The target was an FHA domain-containing protein.

Target sequence: MRRERVPRRLVVGETVWLWSVAHAHTAVRDAEGRRVHPDCRELLTLRRADDRHAQLRLVFRSGDGRYASDGTGADGSVGTRDRDLNLHEPGAVRRLLDEAAARGLLPDAHGVTERDGWPLFDAVAPDPSAPDRAPTTGS

Starting antibody Fv, numbered sequentially along each chain: VH: QVQLQQSGAELVKPGASVKLSCKASGYSFAFYAMNWVRQRPEQGLEWIGWIIALLRSTQYNEKFKGKATLTTDTSSSTAYMQLSRLTSEDSAVYFCARIVVEEDKNYWGQGTLVTVSA VL: DIVMTQSPATLSVTPGDRVSLSCRASQSVYSLLHWYQQKSHESPRLLIKYASELVSGIPSRFSGSGSGSDFTLSINSVEPEDVGVYYCQNHRYSLLTFGAGTKLELK

Co-folded model of the target and the binder:
């Protein structure tokens, strides 16, 4: 099932950025016929409002202690056991945009450029400050 | 070719302020962070902060908050750093640098010597 | 703030030696750690990115290892042109802070 979302606006200095969050996965059936999603990922797409042809897509794949939401809700959560970001929060998107710029990843070439989002997550996601944080299974 | 041309040496008295410039050419100035780095004799490299003109975004080393102020003029592709309340401990060479870790090559200005002397 | 501590401050070596330079972060920086070389009167040069990725054009005698808070730059057979100062650089929180450096010199 495809969920369409209207791009949201982020005003940054004298420019306007558009961003959208999408979920992707591969749906297969296991040996018991149950539907499973072995390749869940969240996609954050960023572009300038005045240049629809140059886009950056940050890909947050599940696996190896990295969690993306499973696509059954409107939750753009990505994280690890002890840190997370909600990609629907403008502040999280702004932090990721700034880090992308610092890494020279801002889109200035025609087309969609995909990048692994996890190094940017590692750079910007806040650590929990609580001294007794219980483990969680989701983000 | 990417070039970063910095303003000339400064000789100033303690307590004064100075504004250093870094003119960039050869790339899309506003799309990349401009970093500022200080190197004092025998102290090594100290990162001061970066500014991204397109995003009007800055990040500072906590040590330099209140000391350094980063600005840009996008129309002239020039980054600026104002240093305030100078002391002799601020005597150093100040570099601007385009540091892009995803690329294997970084670009540094020639450095601006600031000498703070009574 | 994350403090980067490099050791030793100075390392005197003979060509052909295997050397290791240490960088310790006061908090985890994951693998967001980069190594630079600065030779006398030159701009710093990136050697290793993300703790262990050798930069194109850097000799293979250089390598990096570690993650979290403890990192090592290794030179498996030092050459005379390796004289200079080596810096680690933290990249967490979109900061680019350097350690104080390790000076590599010939005996």
């Amino acid at each position: 099932m495809r969920r369409e979302r209207v791009p949201r606006r982020l005003v940054v200095g004298e420019t306007v950025w558009l961003w959208s969050v999408a979920h992707a996965h591969t749906a297969v059936r296991d040996a018991e016929g149950r539907r499973v999603h072995p390749d869940c990922r969240e996609l954050l797409t960023l572009r300038r409002a005045d240049d629809r042809h140059a886009q950056l897509r940050l890909v947050f794949r599940s696996g190896d202690g990295r969690y993306a939401s499973d696509g059954t809700g409107a939750d753009g959560s990505v994280g690890t056991r002890d840190r997370d970001l909600n990609l629907h929060e403008p502040g999280a998107v702004r932090r990721l945009l700034d880090e992308a710029a610092a890494r020279g990843l801002l889109p200035d070439a025609h087309g969609v450029t995909e990048r692994d989002g996890w190094p940017l997550f590692d750079a910007v996601a806040p650590d929990p400050s609580a001294p007794d944080r219980a483990p969680t299974t989701g983000s | 070719q990417v070039q970063l041309q910095q303003s000339g040496a400064e000789l100033v008295k303690p307590g004064a302020s100075v504004k250093l410039s870094c003119k960039a050419s050869g790339y899309s100035f506003a799309f990349y962070a401009m970093n500022w780095v200080r190197q004092r004799p025998e102290q090594g490299l100290e990162w001061i902060g970066w500014i991204i003109a397109l995003l009007r975004s800055t990040q500072y080393n906590e040590k330099f908050k209140g000391k350094a102020t980063l600005t840009t003029d996008t129309s002239s592709s020039t980054a600026y750093m104002q240093l305030s309340r100078l002391t002799s401990e601020d005597s150093a060479v100040y570099f601007c640098a385009r540091i892009v870790v995803e690329e294997d090559k970084n670009y540094w200005g020639q450095g601006t010597l600031v000498t703070v002397s009574a | 703030d994350i403090v980067m501590t490099q050791s030793p401050a100075t390392l005197s070596v003979t060509p052909g030696d295997r050397v290791s330079l240490s960088c310790r972060a006061s908090q985890s920086v994951y693998s967001l750690l980069h190594w630079y070389q600065q030779k006398s009167h030159e701009s710093p040069r990136l050697l290793i990115k993300y703790a262990s990725e050798l930069v194109s054009g850097i000799p293979s005698r250089f390598s990096g290892s570690g993650s979290g808070s403890d990192f090592t730059l290794s030179i498996n057979s030092v050459e005379p042109e390796d004289v200079g100062v080596y810096y680690c650089q933290n990249h967490r929180y979109s900061l680019l802070t350097f350690g104080a450096g390790t000076k590599l010199e010939l005996k």

All structures and changes in binding described here came from computation, not from experiment.

## Design 1: VL position 30

The first swap was Y to K at position 30 in CDR-L1. The tyrosine lay against target R83 and hydrogen-bonded to both R83 and D127. The swap was predicted to impair binding, and the starting design was retained. The variant could not be placed reliably on the target. Lysine probably suited this site poorly because it removed the ring and brought positive charge near R83.

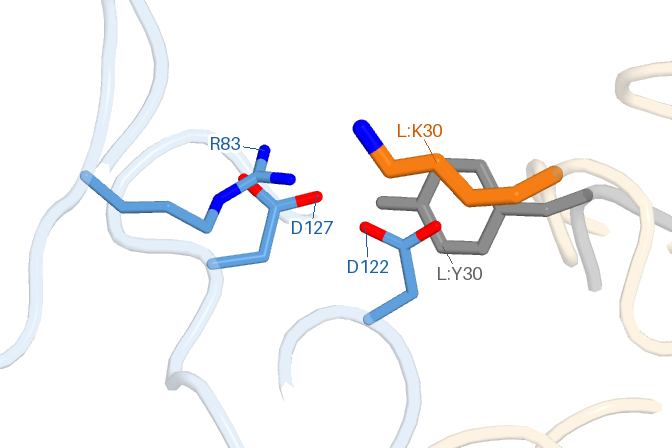
Y (gray) to K (orange) at VL position 30 is shown with target R83, D122 and D127 (blue). These views use one predicted model apiece and draw its polar contacts as dashes; the discussion ignores those that don't recur across predictions.

## Design 2: VH position 52

In CDR-H2, I to L at position 52 altered a side chain resting on A101 in a target helix. This design came out ahead in the prediction and became the best so far. Leucine still touched A101. Elsewhere, VH Y32 gained a hydrogen bond to target D108, VH E103 a salt bridge to target R115, and VL H91 a backbone hydrogen bond to target R103, while VH L55 lost contact with target R94, L97 and D98. The shifted branch point may have let neighboring loops settle more favorably.

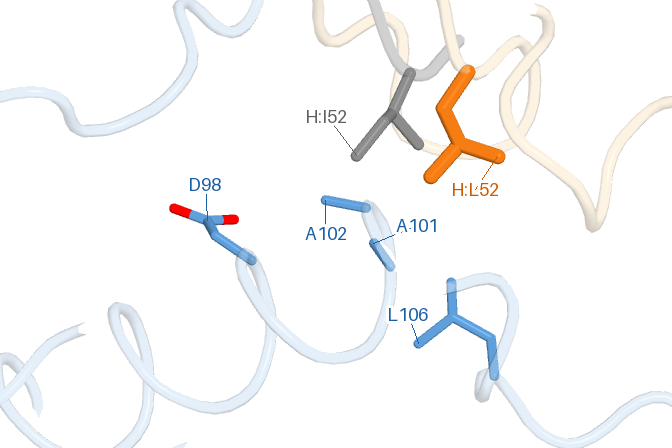
I to L at VH position 52 is shown with target D98, A101, A102 and L106.

## Design 3: VH position 55

The next swap, L to Y at position 55 in CDR-H2, replaced a leucine touching target V12, W17 and L106. It was expected to help and was carried forward. Tyrosine contacted V12 and A101 and hydrogen-bonded to W17. VL Y30 also formed a hydrogen bond to target D127, although VH E102 lost its salt bridge to target R103. An aromatic ring likely filled this hydrophobic patch between strand and helix better than leucine did.

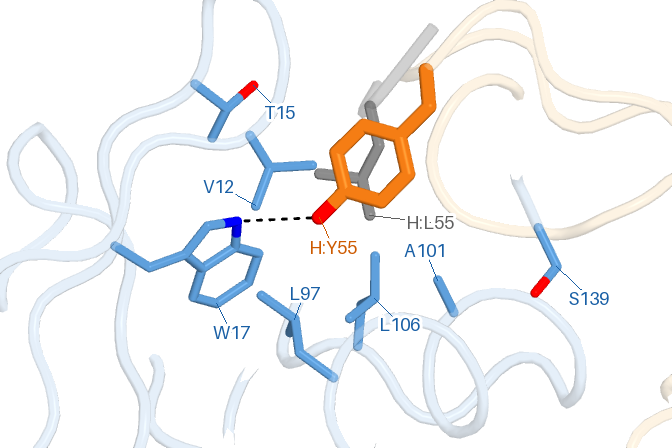
L to Y at VH position 55 is shown with target residues including V12, W17, A101 and L106.

## Design 4: VH position 102

E to D at position 102 shortened a CDR-H3 residue lying against target L105. The prediction put this design far behind the best so far. Aspartate still reached L105, but hydrogen bonds from VL Y30 to target D127 and from VL H91 to target R103 disappeared. With charge unchanged, the shorter reach may have disturbed the wider interface.

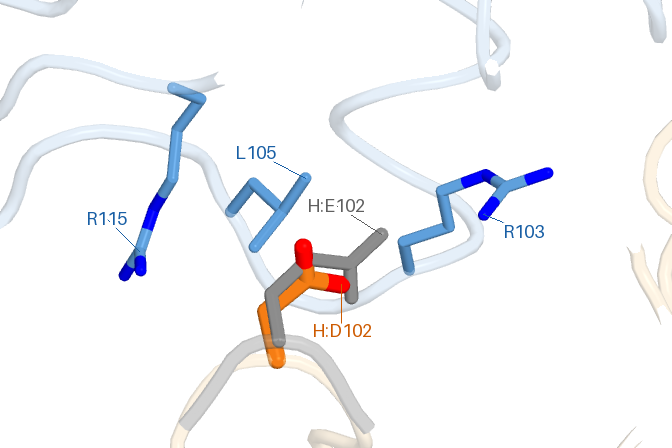
E to D at VH position 102 is shown with target R103, L105 and R115.

## Design 5: VH position 54

L to F at position 54 enlarged a CDR-H2 residue that only grazed target T15 and L106. The swap was predicted to destabilize the complex severely and was dropped. No dependable bound arrangement emerged. Leucine's light contacts did not explain so large an effect, though the site may require its particular shape.

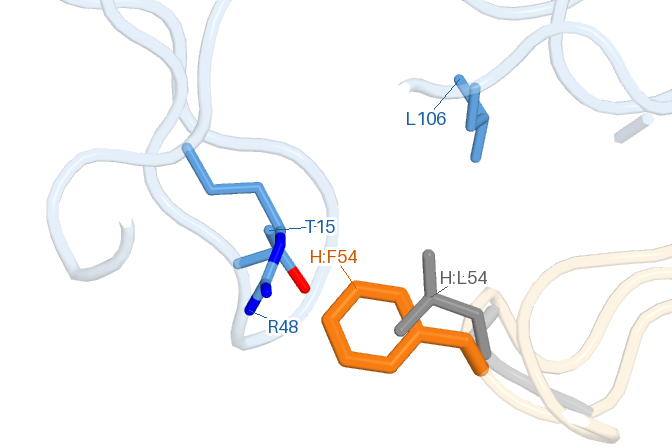
L to F at VH position 54 is shown with target T15, R48 and L106, the variant laid onto the earlier design's pose.

## Design 6: VL position 94

In CDR-L3, S to N at position 94 replaced a serine hydrogen-bonded to target E99. This was expected to hurt greatly, so serine stayed. The variant's position on the target was uncertain. The larger amide may not have fitted beside the helix.

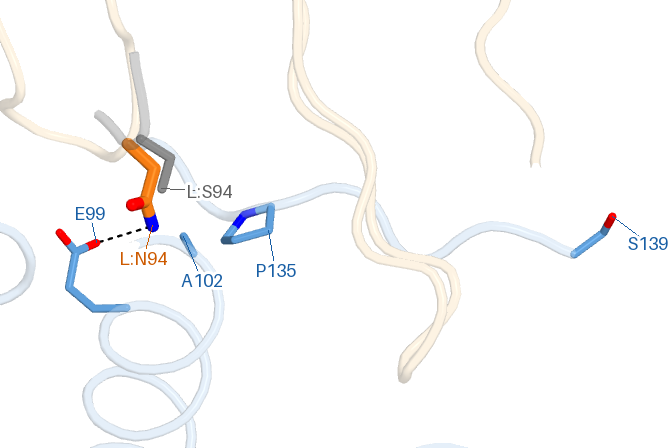
S to N at VL position 94 is shown with target E99, A102, P135 and S139.

## Design 7: VH position 55

Y to W at position 55 replaced the tyrosine that touched target V12 and A101 and hydrogen-bonded to W17. Predicted binding was essentially unchanged, and tyrosine was kept. Tryptophan lacked that bond but spread across V12, W17, L97, A101 and L106, while VH L52 lost contact with target A101. Aromatic coverage therefore seemed to matter more than the specific hydrogen bond.

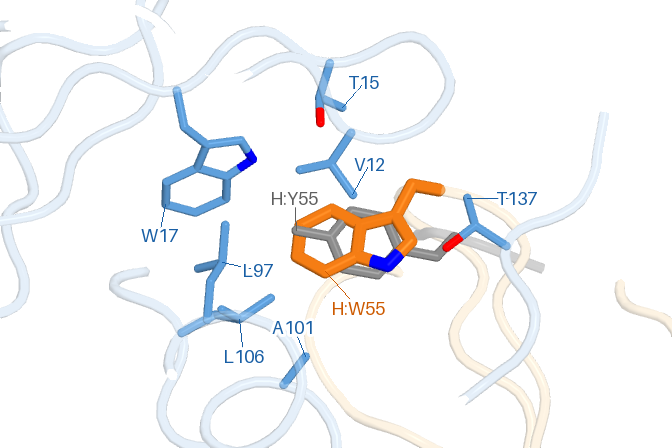
Y to W at VH position 55 is shown with target residues including V12, W17, L97, A101 and L106.

## Design 8: VH position 32

Y to T at position 32 in CDR-H1 removed a ring that lay along target loop residues G104 and D108 and hydrogen-bonded to the latter. The design came out behind in the prediction and was set aside. Threonine touched only G104, probably because its hydroxyl could not reach D108. A restored salt bridge between VH E102 and target R103 apparently did not compensate.

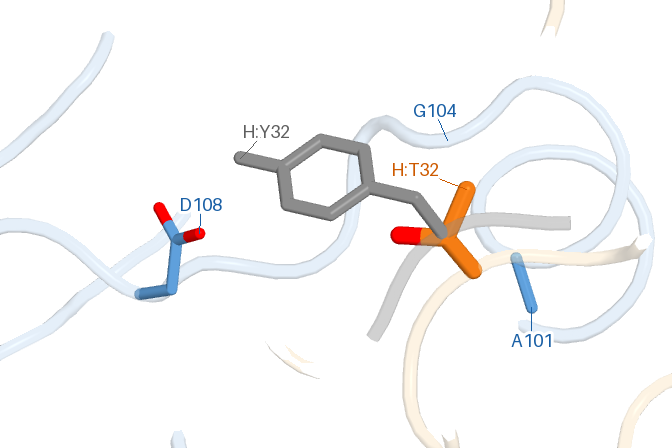
Y to T at VH position 32 is shown with target A101, G104 and D108.

## Design 9: VH position 33

The adjacent CDR-H1 swap, A to R at position 33, replaced an alanine that just brushed target A102. It was predicted to impair binding sharply and was not kept. Arginine contacted target A101 and A102 and hydrogen-bonded to the D98 backbone. However, VH Y32 lost its hold on target D108, and VH W50 separated from A102. The long side chain likely crowded out existing contacts.

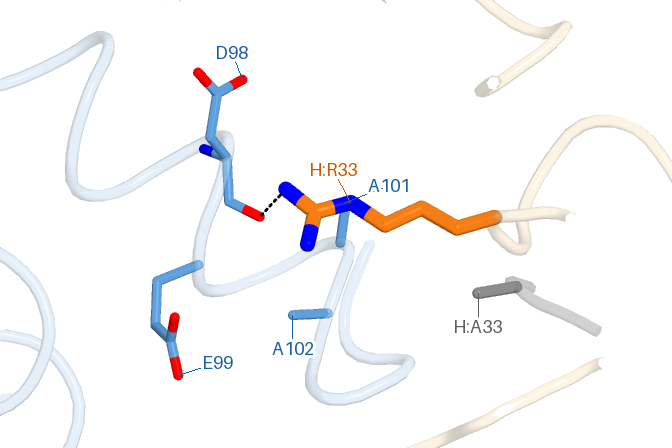
A to R at VH position 33 is shown with target D98, E99, A101 and A102.

## Design 10: VL position 30

Y to L at position 30 replaced the tyrosine, which now rested on target R83 and D122 and hydrogen-bonded to D127. The swap was expected to hurt, leaving the best design so far in place. Leucine retained only the D122 contact. Together with the lysine result, this suggested that the charged patch favored a ring tipped with a hydroxyl.

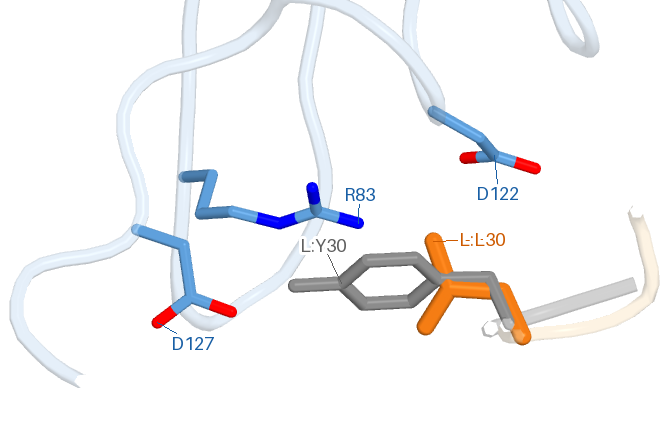
Y to L at VL position 30 is shown with target R83, D122 and D127.

## Design 11: VL position 31

S to D at position 31 changed a CDR-L1 residue with no persistent target contact. This design fell far behind in the prediction and was discarded. Its binding mode could not be established. Contacts offered no explanation, although the added charge might have been repelled by acidic target residues near this loop, such as D122.

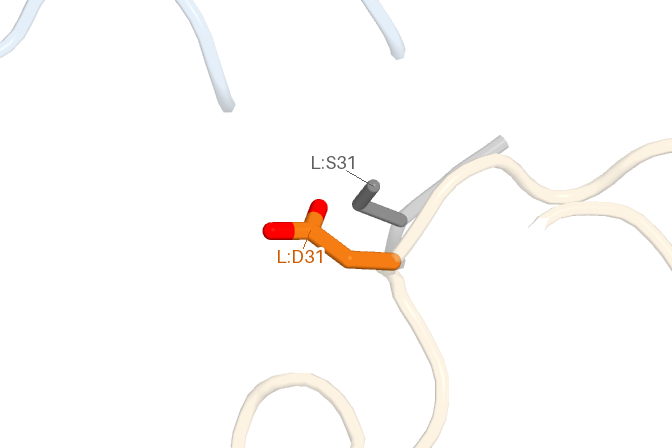
S to D at VL position 31 is shown, with no target residue close enough to be drawn.

## Design 12: VH position 33

A to P at position 33 again replaced the alanine in light contact with target A102. The swap was predicted to stabilize the complex, giving a new best design so far. Proline sat firmly against A102, VH S28 gained a hydrogen bond to target D108, and VH E102 reached target R115. The compact ring probably filled the gap without arginine's crowding and may have stiffened CDR-H1.

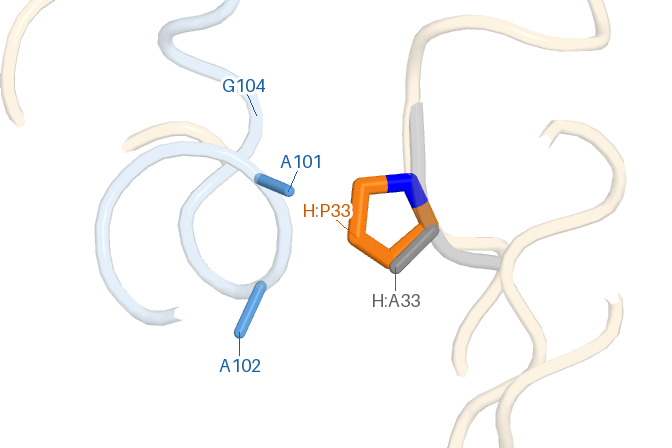
A to P at VH position 33 is shown with target A101, A102 and G104.

## Design 13: VH position 31

F to Y at position 31 added a hydroxyl to a CDR-H1 ring lying against target R48. The prediction was about level with the best design so far, and phenylalanine remained. Tyrosine made the same contact, suggesting that the hydroxyl added little.

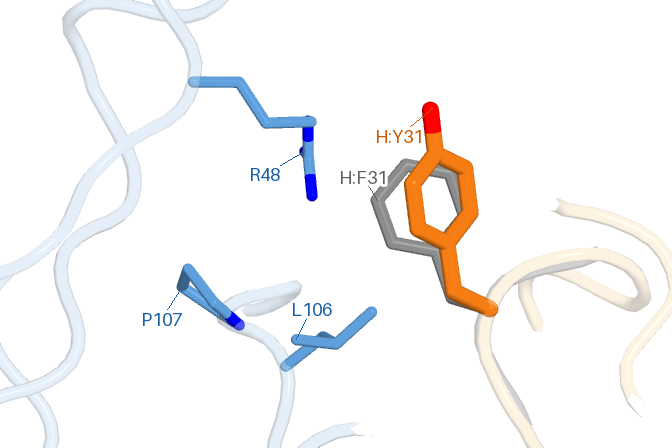
F to Y at VH position 31 is shown with target R48, L106 and P107.

## Design 14: VL position 94

S to T at position 94 added a methyl group to the serine bonded to target E99. This was expected neither to help nor to hurt and was not adopted. Threonine exchanged that hydrogen bond for contact with target A102, and VH S28 lost its bond to target D108. Given the asparagine result, compact size seemed more important here than bonding to E99.

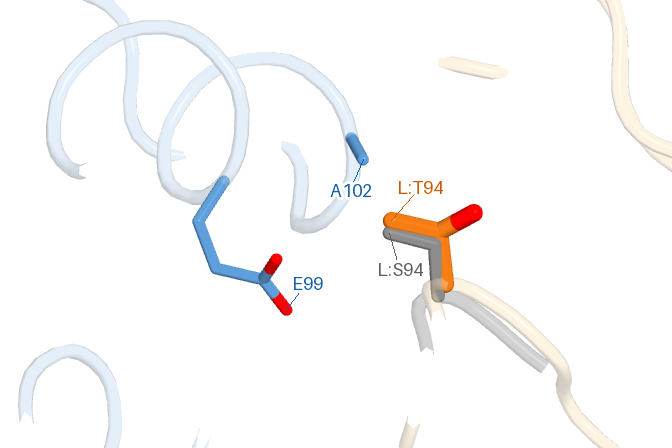
S to T at VL position 94 is shown with target E99 and A102.

## Design 15: VH position 54

L to P at position 54 replaced the leucine that skimmed target T15 and L106. A large predicted impairment of binding followed, and leucine was retained. Proline made no lasting target contact, and VH S28 no longer bonded to target D108. Since phenylalanine also fared poorly, leucine may have supported the shape of CDR-H2 in a way neither ring could.

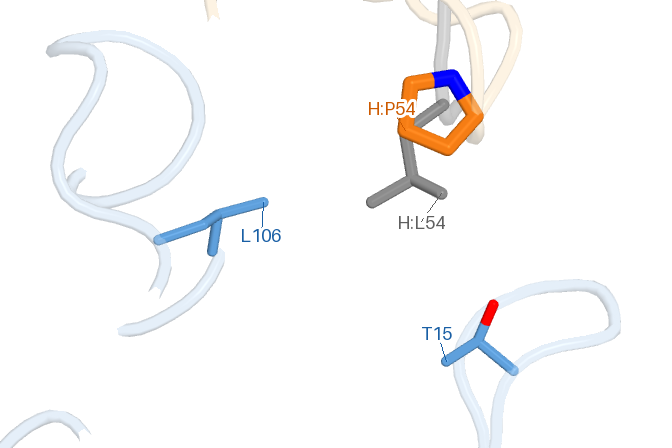
L to P at VH position 54 is shown with target T15 and L106.

## Overall result

Design 12 was the best overall and came out far ahead of the starting design in the prediction, with a confidently modelled interface. It carried three VH swaps: A to P at position 33, I to L at position 52 and L to Y at position 55.

Final sequence: VH: QVQLQQSGAELVKPGASVKLSCKASGYSFAFYPMNWVRQRPEQGLEWIGWILALYRSTQYNEKFKGKATLTTDTSSSTAYMQLSRLTSEDSAVYFCARIVVEEDKNYWGQGTLVTVSA VL: DIVMTQSPATLSVTPGDRVSLSCRASQSVYSLLHWYQQKSHESPRLLIKYASELVSGIPSRFSGSGSGSDFTLSINSVEPEDVGVYYCQNHRYSLLTFGAGTKLELK

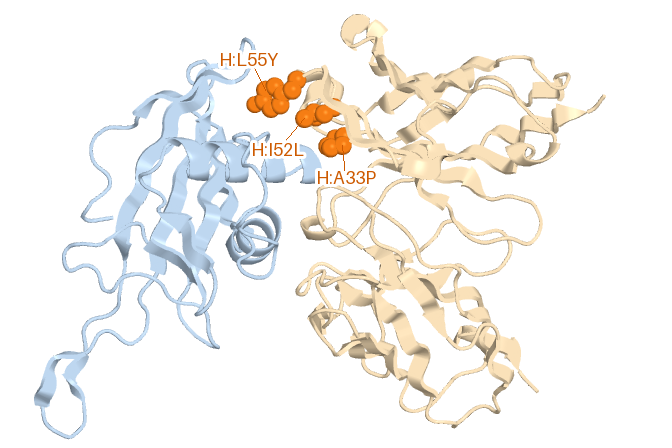
The final complex is shown with the target in pale blue, the binder in pale orange and the swapped side chains as orange spheres.

The predictions favored close nonpolar contact with target helix residues A101 and A102, supplied by VH P33, W50 and L52, and an aromatic residue, Y or W, at VH position 55 against target V12 and W17. Tyrosines were preferred at VH position 32 and VL position 30, where they reached target D108 and D127. VH position 31 accepted F or Y against target R48, and VL position 94 accepted a small S or T. VL Y50 and H91 bonded to target R103, and VL R92 paired with target D127, although these positions were not varied.

The predictions argued against a long side chain at VH position 33, an amide at VL position 94, loss of the tyrosines at VH position 32 or VL position 30, and shortening VH E102. They also disfavored F or P at VH position 54 and D at VL position 31, even though the original residues there made little or no contact with the target.